Redesigning a minibinder against a phosphoglycerate mutase-like protein from Malvoideae

Target sequence, possibly a single domain: MAATSRKLLNNETRLHLIRHAHELHNSKEGTNPQLSPLGSQQVRDERKNLFATGVMQRIQLVVTSPMLRTLQTSVGVFVGSEKHGDNCNNHPRIIATELCRVRMIESEDDISWEAEESETDEAVAARGVEFIKWLLEREEKEIAVVSHGGFLQQTLLAIGHKCHPLVDGDNLTP

Starting binder sequence: MTPDELLEALADIAPLEVVTLTIRPDPDLPEGTPIIIIERDGQRLRQYFNFEAPDEDGVIRSEILN

The site centred on an exposed target strand, Thr13 to Arg19, which the binder's first strand joined through backbone hydrogen bonds. Beside it, the binder's first helix lay against the target helix bearing Leu156 and Leu157, while binder Phe49 and Phe51 reached the target helix running through Val129 and Leu136. All structures and effects here came from a prediction model, not from measurement, and real binding may differ.

The starting binder was the first lead, and each design was made from the current lead and compared with it. Mutations always refer to the binder.

1. In the Val18Ile + Phe49Tyr variant, predicted recognition of the target was poorer. Binder Ile18 kept valine's contacts with target His16 and Ile18, adding Ala3. The binder shifted, however, and its Tyr49 left target Val129, Ile159 and Lys162 for His164 and Leu166. Losing that largely hydrophobic seat may have outweighed the new contacts.

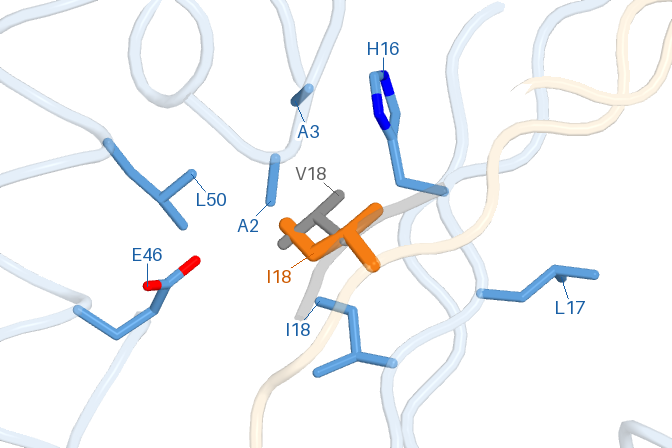
Val18Ile near target Ala3, His16 and Ile18, with the old side chain gray, the new one orange and target residues blue. In every panel, a dashed line is a polar contact in that particular model; the text follows the consensus of the predictions, so the two can differ.

2. With Leu16Gln + Arg61Gln, the binder was expected to bind far less avidly. The model could no longer place it reliably. Binder Leu16 had nestled against target Ala21, Gln42, Val43 and Glu46, whereas binder Arg61 had no lasting contact, making the polar replacement for leucine the likelier cause.

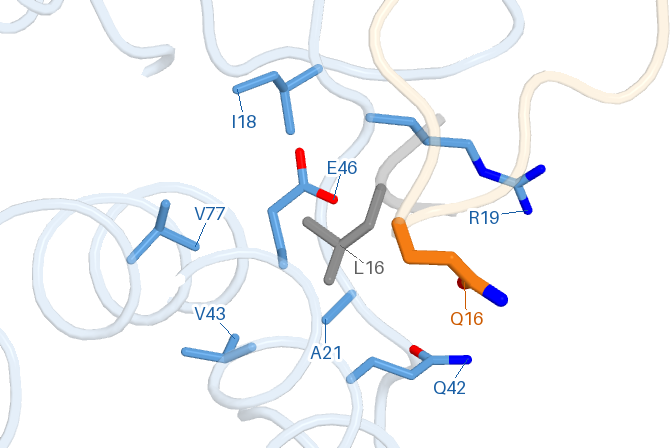
Leu16Gln with target Ala21, Gln42, Val43 and Glu46.

3. The binder was altered by Ala14Leu + Phe51Tyr, and its modelled grip loosened greatly. Binder position 14 still only grazed target Arg19. Binder Phe51 had rested among target Val129, Ile132, Lys133 and Leu136, but tyrosine found no stable contact and the binder moved. This mostly nonpolar patch perhaps could not accommodate a hydroxyl.

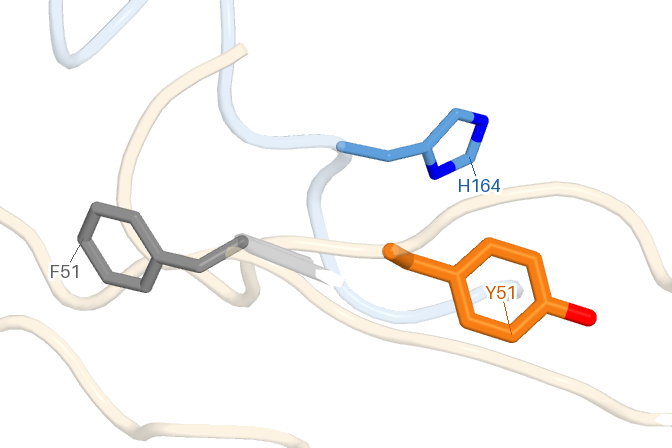
Phe51Tyr near target His164, with the old binder laid onto the new pose.

4. The Glu8Leu + Leu10Phe + Ala14Gly + Phe49Tyr variant probably bound better, by prediction, and became the current lead. In the binder's helix, Leu8 settled against target Leu157, a natural hydrophobic partner that glutamate had hardly reached. Binder Phe10 and Gly14 stayed peripheral, while binder Glu17 gained backbone bonding to target Arg19. Unlike in design 1, binder Tyr49 stayed on target Val129 and Ile159. No single mutation could be credited.

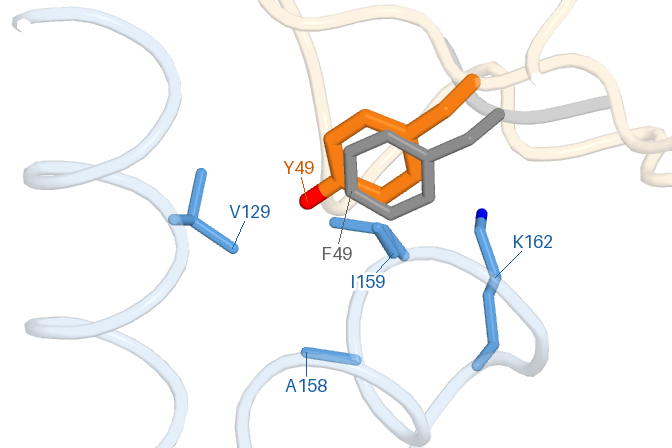
Phe49Tyr with target Val129, Ala158, Ile159 and Lys162.

5. The Leu8Ala + Leu16Glu + Glu17Asp + Val18Thr variant's predicted affinity was far lower than the current lead's. No dependable binding arrangement emerged. The mutations trimmed the side chain facing target Leu157 and made the pairing strand more polar. Binder Glu16 would also have faced target Glu46, so charge repulsion may have contributed.

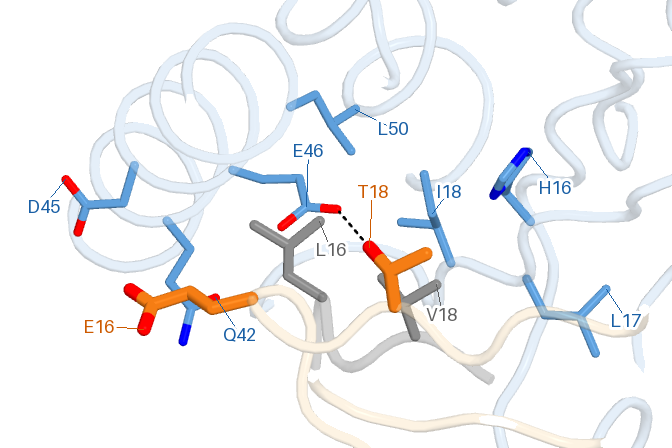
Leu16Glu and Val18Thr with target His16, Ile18, Gln42 and Glu46.

6. In the Leu7Phe + Pro25Val variant, computed recognition was much poorer. Binder Phe7 added target Leu156 to leucine's contacts with Leu157 and Gly160, and the backbone of binder Val25 hydrogen-bonded to target Asn11. Yet binder Leu8 lost target Leu157, and binder Leu21 lost target Ile159. The ring may have crowded the helix, or the loop may have needed proline's rigidity.

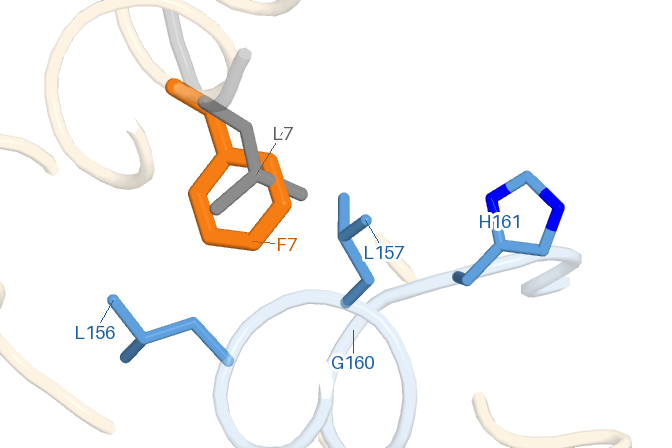
Leu7Phe with target Leu156, Leu157, Gly160 and His161.

7. With Ile23Val + Glu56Pro, the binder was predicted to bind less avidly. Binder Val23 preserved both the backbone pairing with target Thr13 and the contact with target Leu136, while binder position 56 lost only a glancing approach to target Lys162. These small differences did not explain the decline.

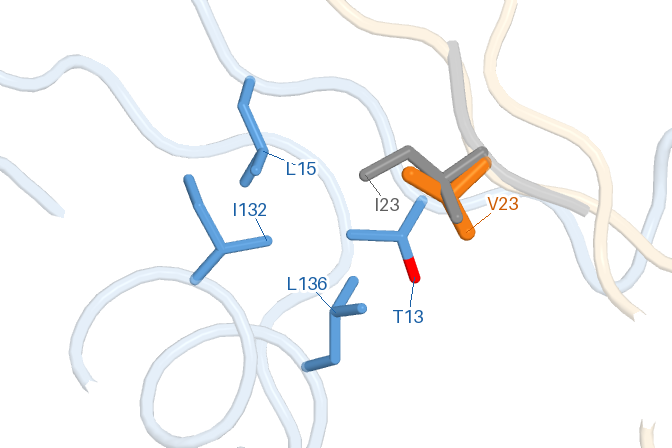
Ile23Val with target Thr13, Leu15, Ile132 and Leu136.

8. Ile13Leu + Pro15Asp + Leu16Gly + Gly58Ala came next, and the modelled grip loosened. Binder Asp15 formed a salt bridge with target Arg19, binder Leu13 stayed on target Leu152, and binder Ala58 made no regular contact. Binder Gly16 hydrogen-bonded to the backbone of target Arg19 and His20 but vacated leucine's niche. The polar gains apparently could not replace that packing.

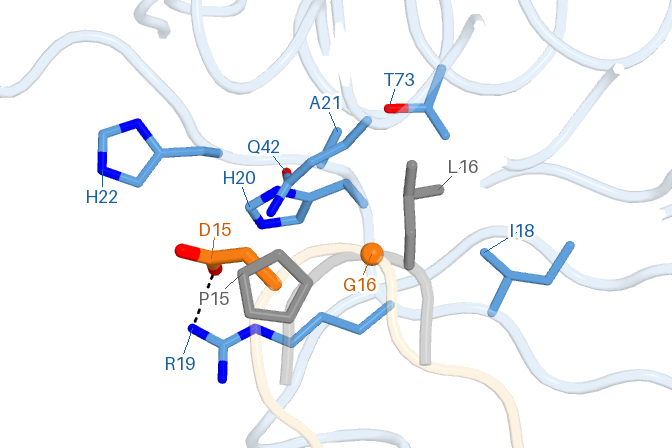
Leu16Gly and Pro15Asp with target Arg19, His20, Ala21 and Gln42.

9. The Phe10Val + Ile23Lys variant probably bound far worse, according to the model. Binder Phe10 had only brushed target Leu156, so its loss seemed minor. Binder Lys23, though, gave up isoleucine's backbone pairing with target Thr13 and scarcely reached target Leu136, and the binder shifted. A charge plausibly suited that hydrophobic neighbour poorly.

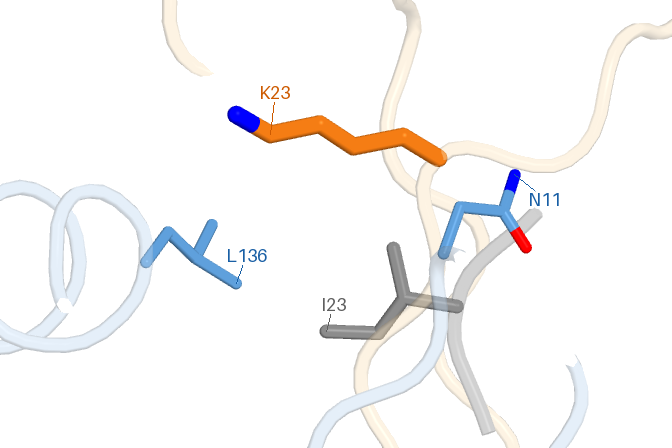
Ile23Lys near target Asn11 and Leu136, with the old binder laid onto the new pose.

10. For Glu17Tyr + Phe51Gln, predicted affinity was much lower than the current lead's. In a displaced binder, Tyr17 met target His16, Ile18 and Leu50 but lost the backbone pairing with target Arg19. Binder Gln51 abandoned the patch around target Ile132. As in design 3, a more polar residue here accompanied a large loss, suggesting that phenylalanine served as an anchor.

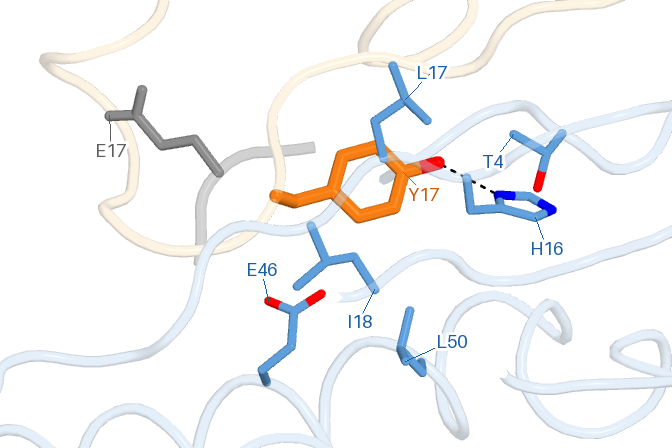
Glu17Tyr with target His16, Ile18 and Leu50.

11. In the Leu16Ala + Ser62Gln variant, modelled recognition was poorer. Binder Ala16 still touched target Ala21 and Gln42 but no longer reached Val43 or Glu46, and the binder moved. Binder Gln62, like serine, found no consistent partner. Alanine was probably too small for leucine's niche.

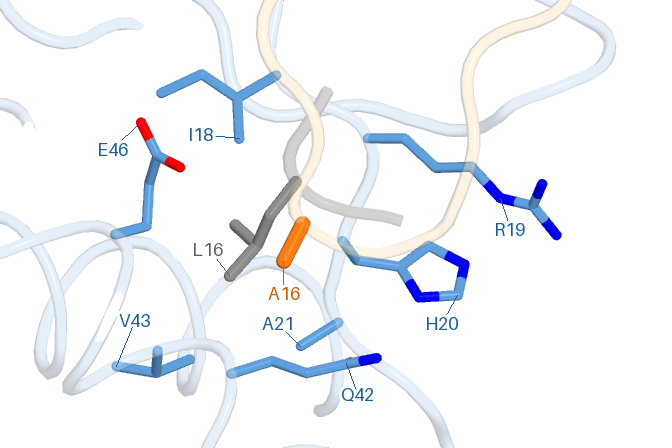
Leu16Ala with target Ala21, Gln42, Val43 and Glu46.

12. With Gln47Val + Ser62Gln, the binder was expected to bind more avidly, and both mutations entered the current lead. Binder Val47 lay against target Gly160, which glutamine had only skimmed. Binder Gln62, longer than serine, now hydrogen-bonded to that glycine's backbone, and binder Asp4 bonded to the backbone of target Lys162. Given design 11, Gln62's contact seemed to depend on its surroundings.

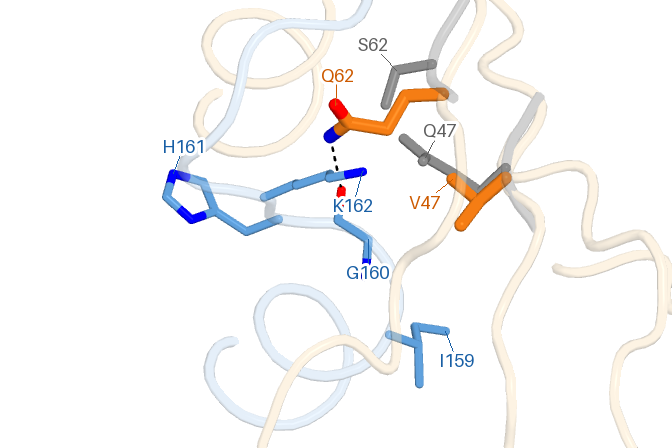
Gln47Val and Ser62Gln with target Ile159, Gly160, His161 and Lys162.

13. The binder was altered by Asp4Glu + Tyr49Phe, and its predicted grip stayed about as it was, so the current lead was retained. Binder Glu4 kept target His161 but lost the hydrogen bond to target Lys162. Binder Phe49 held target Val129 and Ile159 and added Ala158. Unless the effects cancelled, neither that bond nor the tyrosine hydroxyl mattered much.

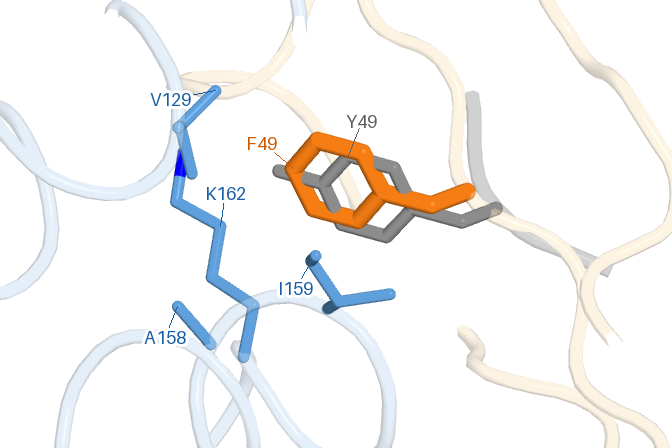
Tyr49Phe with target Val129, Ala158, Ile159 and Lys162.

14. The Leu7Ile + Thr33Val variant probably bound better, as modelled, and became the current lead. Binder Ile7 touched the same target residues as leucine, Leu156, Leu157, Gly160 and His161, while binder position 33 remained without contacts. Binder Ala11, Ile13 and Ile36 picked up target Leu157, Leu156 and Ile159 respectively, although binder Val47 lost target Gly160. Isoleucine's different branching may have reseated the helix, but its effect was not isolated.

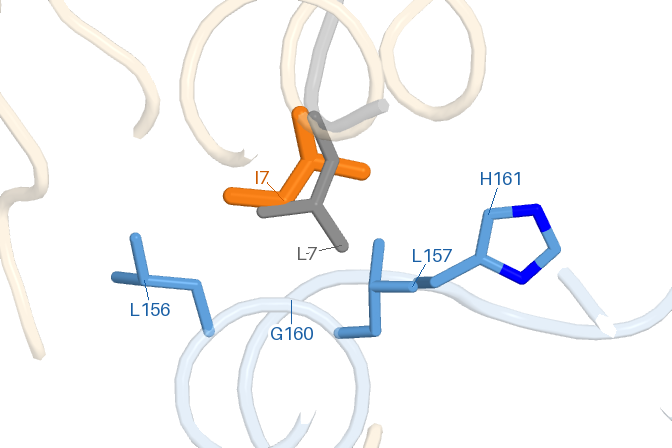
Leu7Ile with target Leu156, Leu157, Gly160 and His161.

15. The Leu8Tyr + Arg24Glu variant's computed affinity was about the same as that of the current lead, which stayed in place. Binder Tyr8 covered target Leu157 and His161 as leucine had. At binder position 24, a salt bridge to target Glu12 became a meeting of like charges, so that bridge seemed to contribute little.

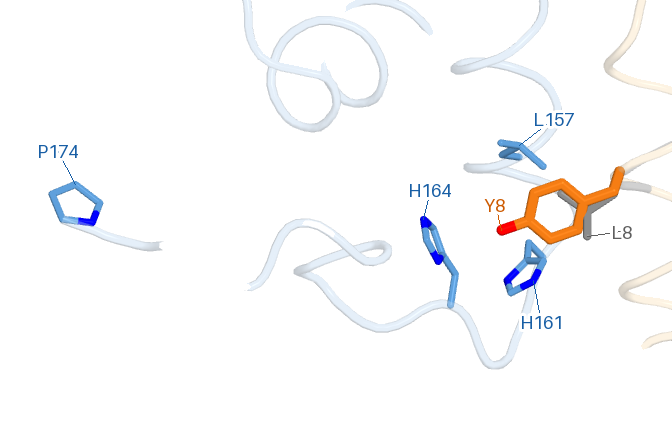
Leu8Tyr with target Leu157, His161, His164 and Pro174.

16. In the Val18Thr + Leu45Gln variant, predicted recognition was poorer. Binder Thr18 still met target His16 and Ile18, but with a hydroxyl replacing a methyl, while binder Gln45 lost leucine's faint contact with target Gly160. Binder packing on target Leu156 and Ile159 also thinned. Either polar substitution could have been responsible.

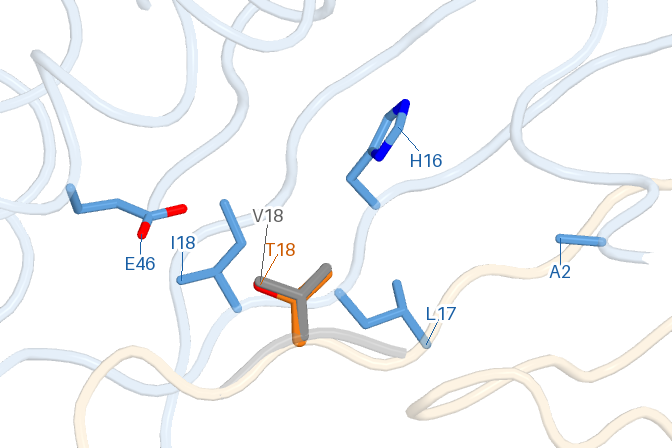
Val18Thr with target His16, Leu17 and Ile18.

17. With Ile7Asn + Ile60Asp, the binder was predicted to bind less avidly. Binder Asn7 withdrew from isoleucine's seat, only grazing target Gln153 and Leu157, and binder Asp60 lost the backbone hydrogen bond to target Lys162. The binder shifted, plausibly because a small amide was a poor match for the target's leucines.

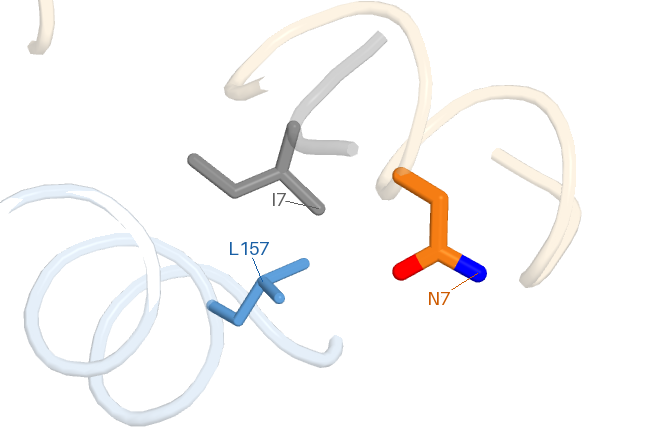
Ile7Asn near target Leu157, with the old binder laid onto the new pose.

Design 14 was the best overall, with a confidently modelled interface and far better predicted binding than the start. It carried Leu7Ile + Glu8Leu + Leu10Phe + Ala14Gly + Thr33Val + Gln47Val + Phe49Tyr + Ser62Gln.

Final binder sequence: MTPDELILAFADIGPLEVVTLTIRPDPDLPEGVPIIIIERDGQRLRVYYNFEAPDEDGVIRQEILN

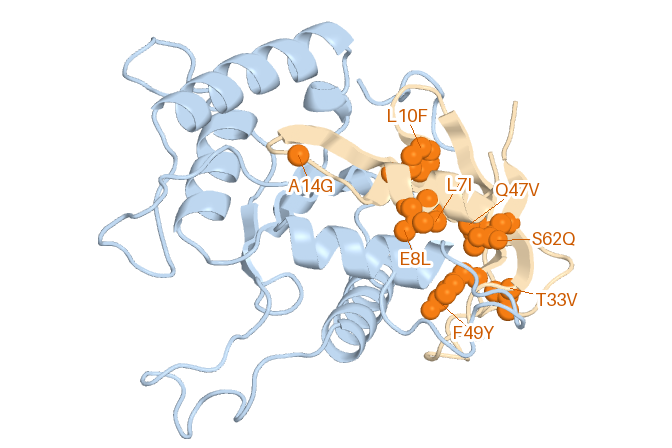
The whole final complex, with the target pale blue, the binder pale orange and side chains that differ from the start as orange spheres.

Because mutations always came in groups, preferences at single positions remained inferences. The predictions favored a binder strand paired with target Thr13 to Arg19 and lined with hydrophobic side chains: Leu16 near target Ala21 and Val43, Val18 on target Ile18, Val19 on target Leu156, Leu21 on target Leu15 and Leu17, and Ile23 on target Leu136.

Around target Leu156 to His161, they favored a branched aliphatic residue at binder position 7, leucine or tyrosine at 8, and Val47 together with Gln62, whose side chain bonded to the target backbone. Binder position 49 accepted either phenylalanine or tyrosine against target Val129 and Ile159, whereas the patch around target Ile132 appeared to require Phe51.

The predictions argued against shrinking binder Leu16 or Ile23, enlarging position 7 to phenylalanine, and putting polar groups at binder positions 7, 16, 18, 23 or 51. Hydrophobic fit along an intact strand pairing seemed to matter more than salt bridges.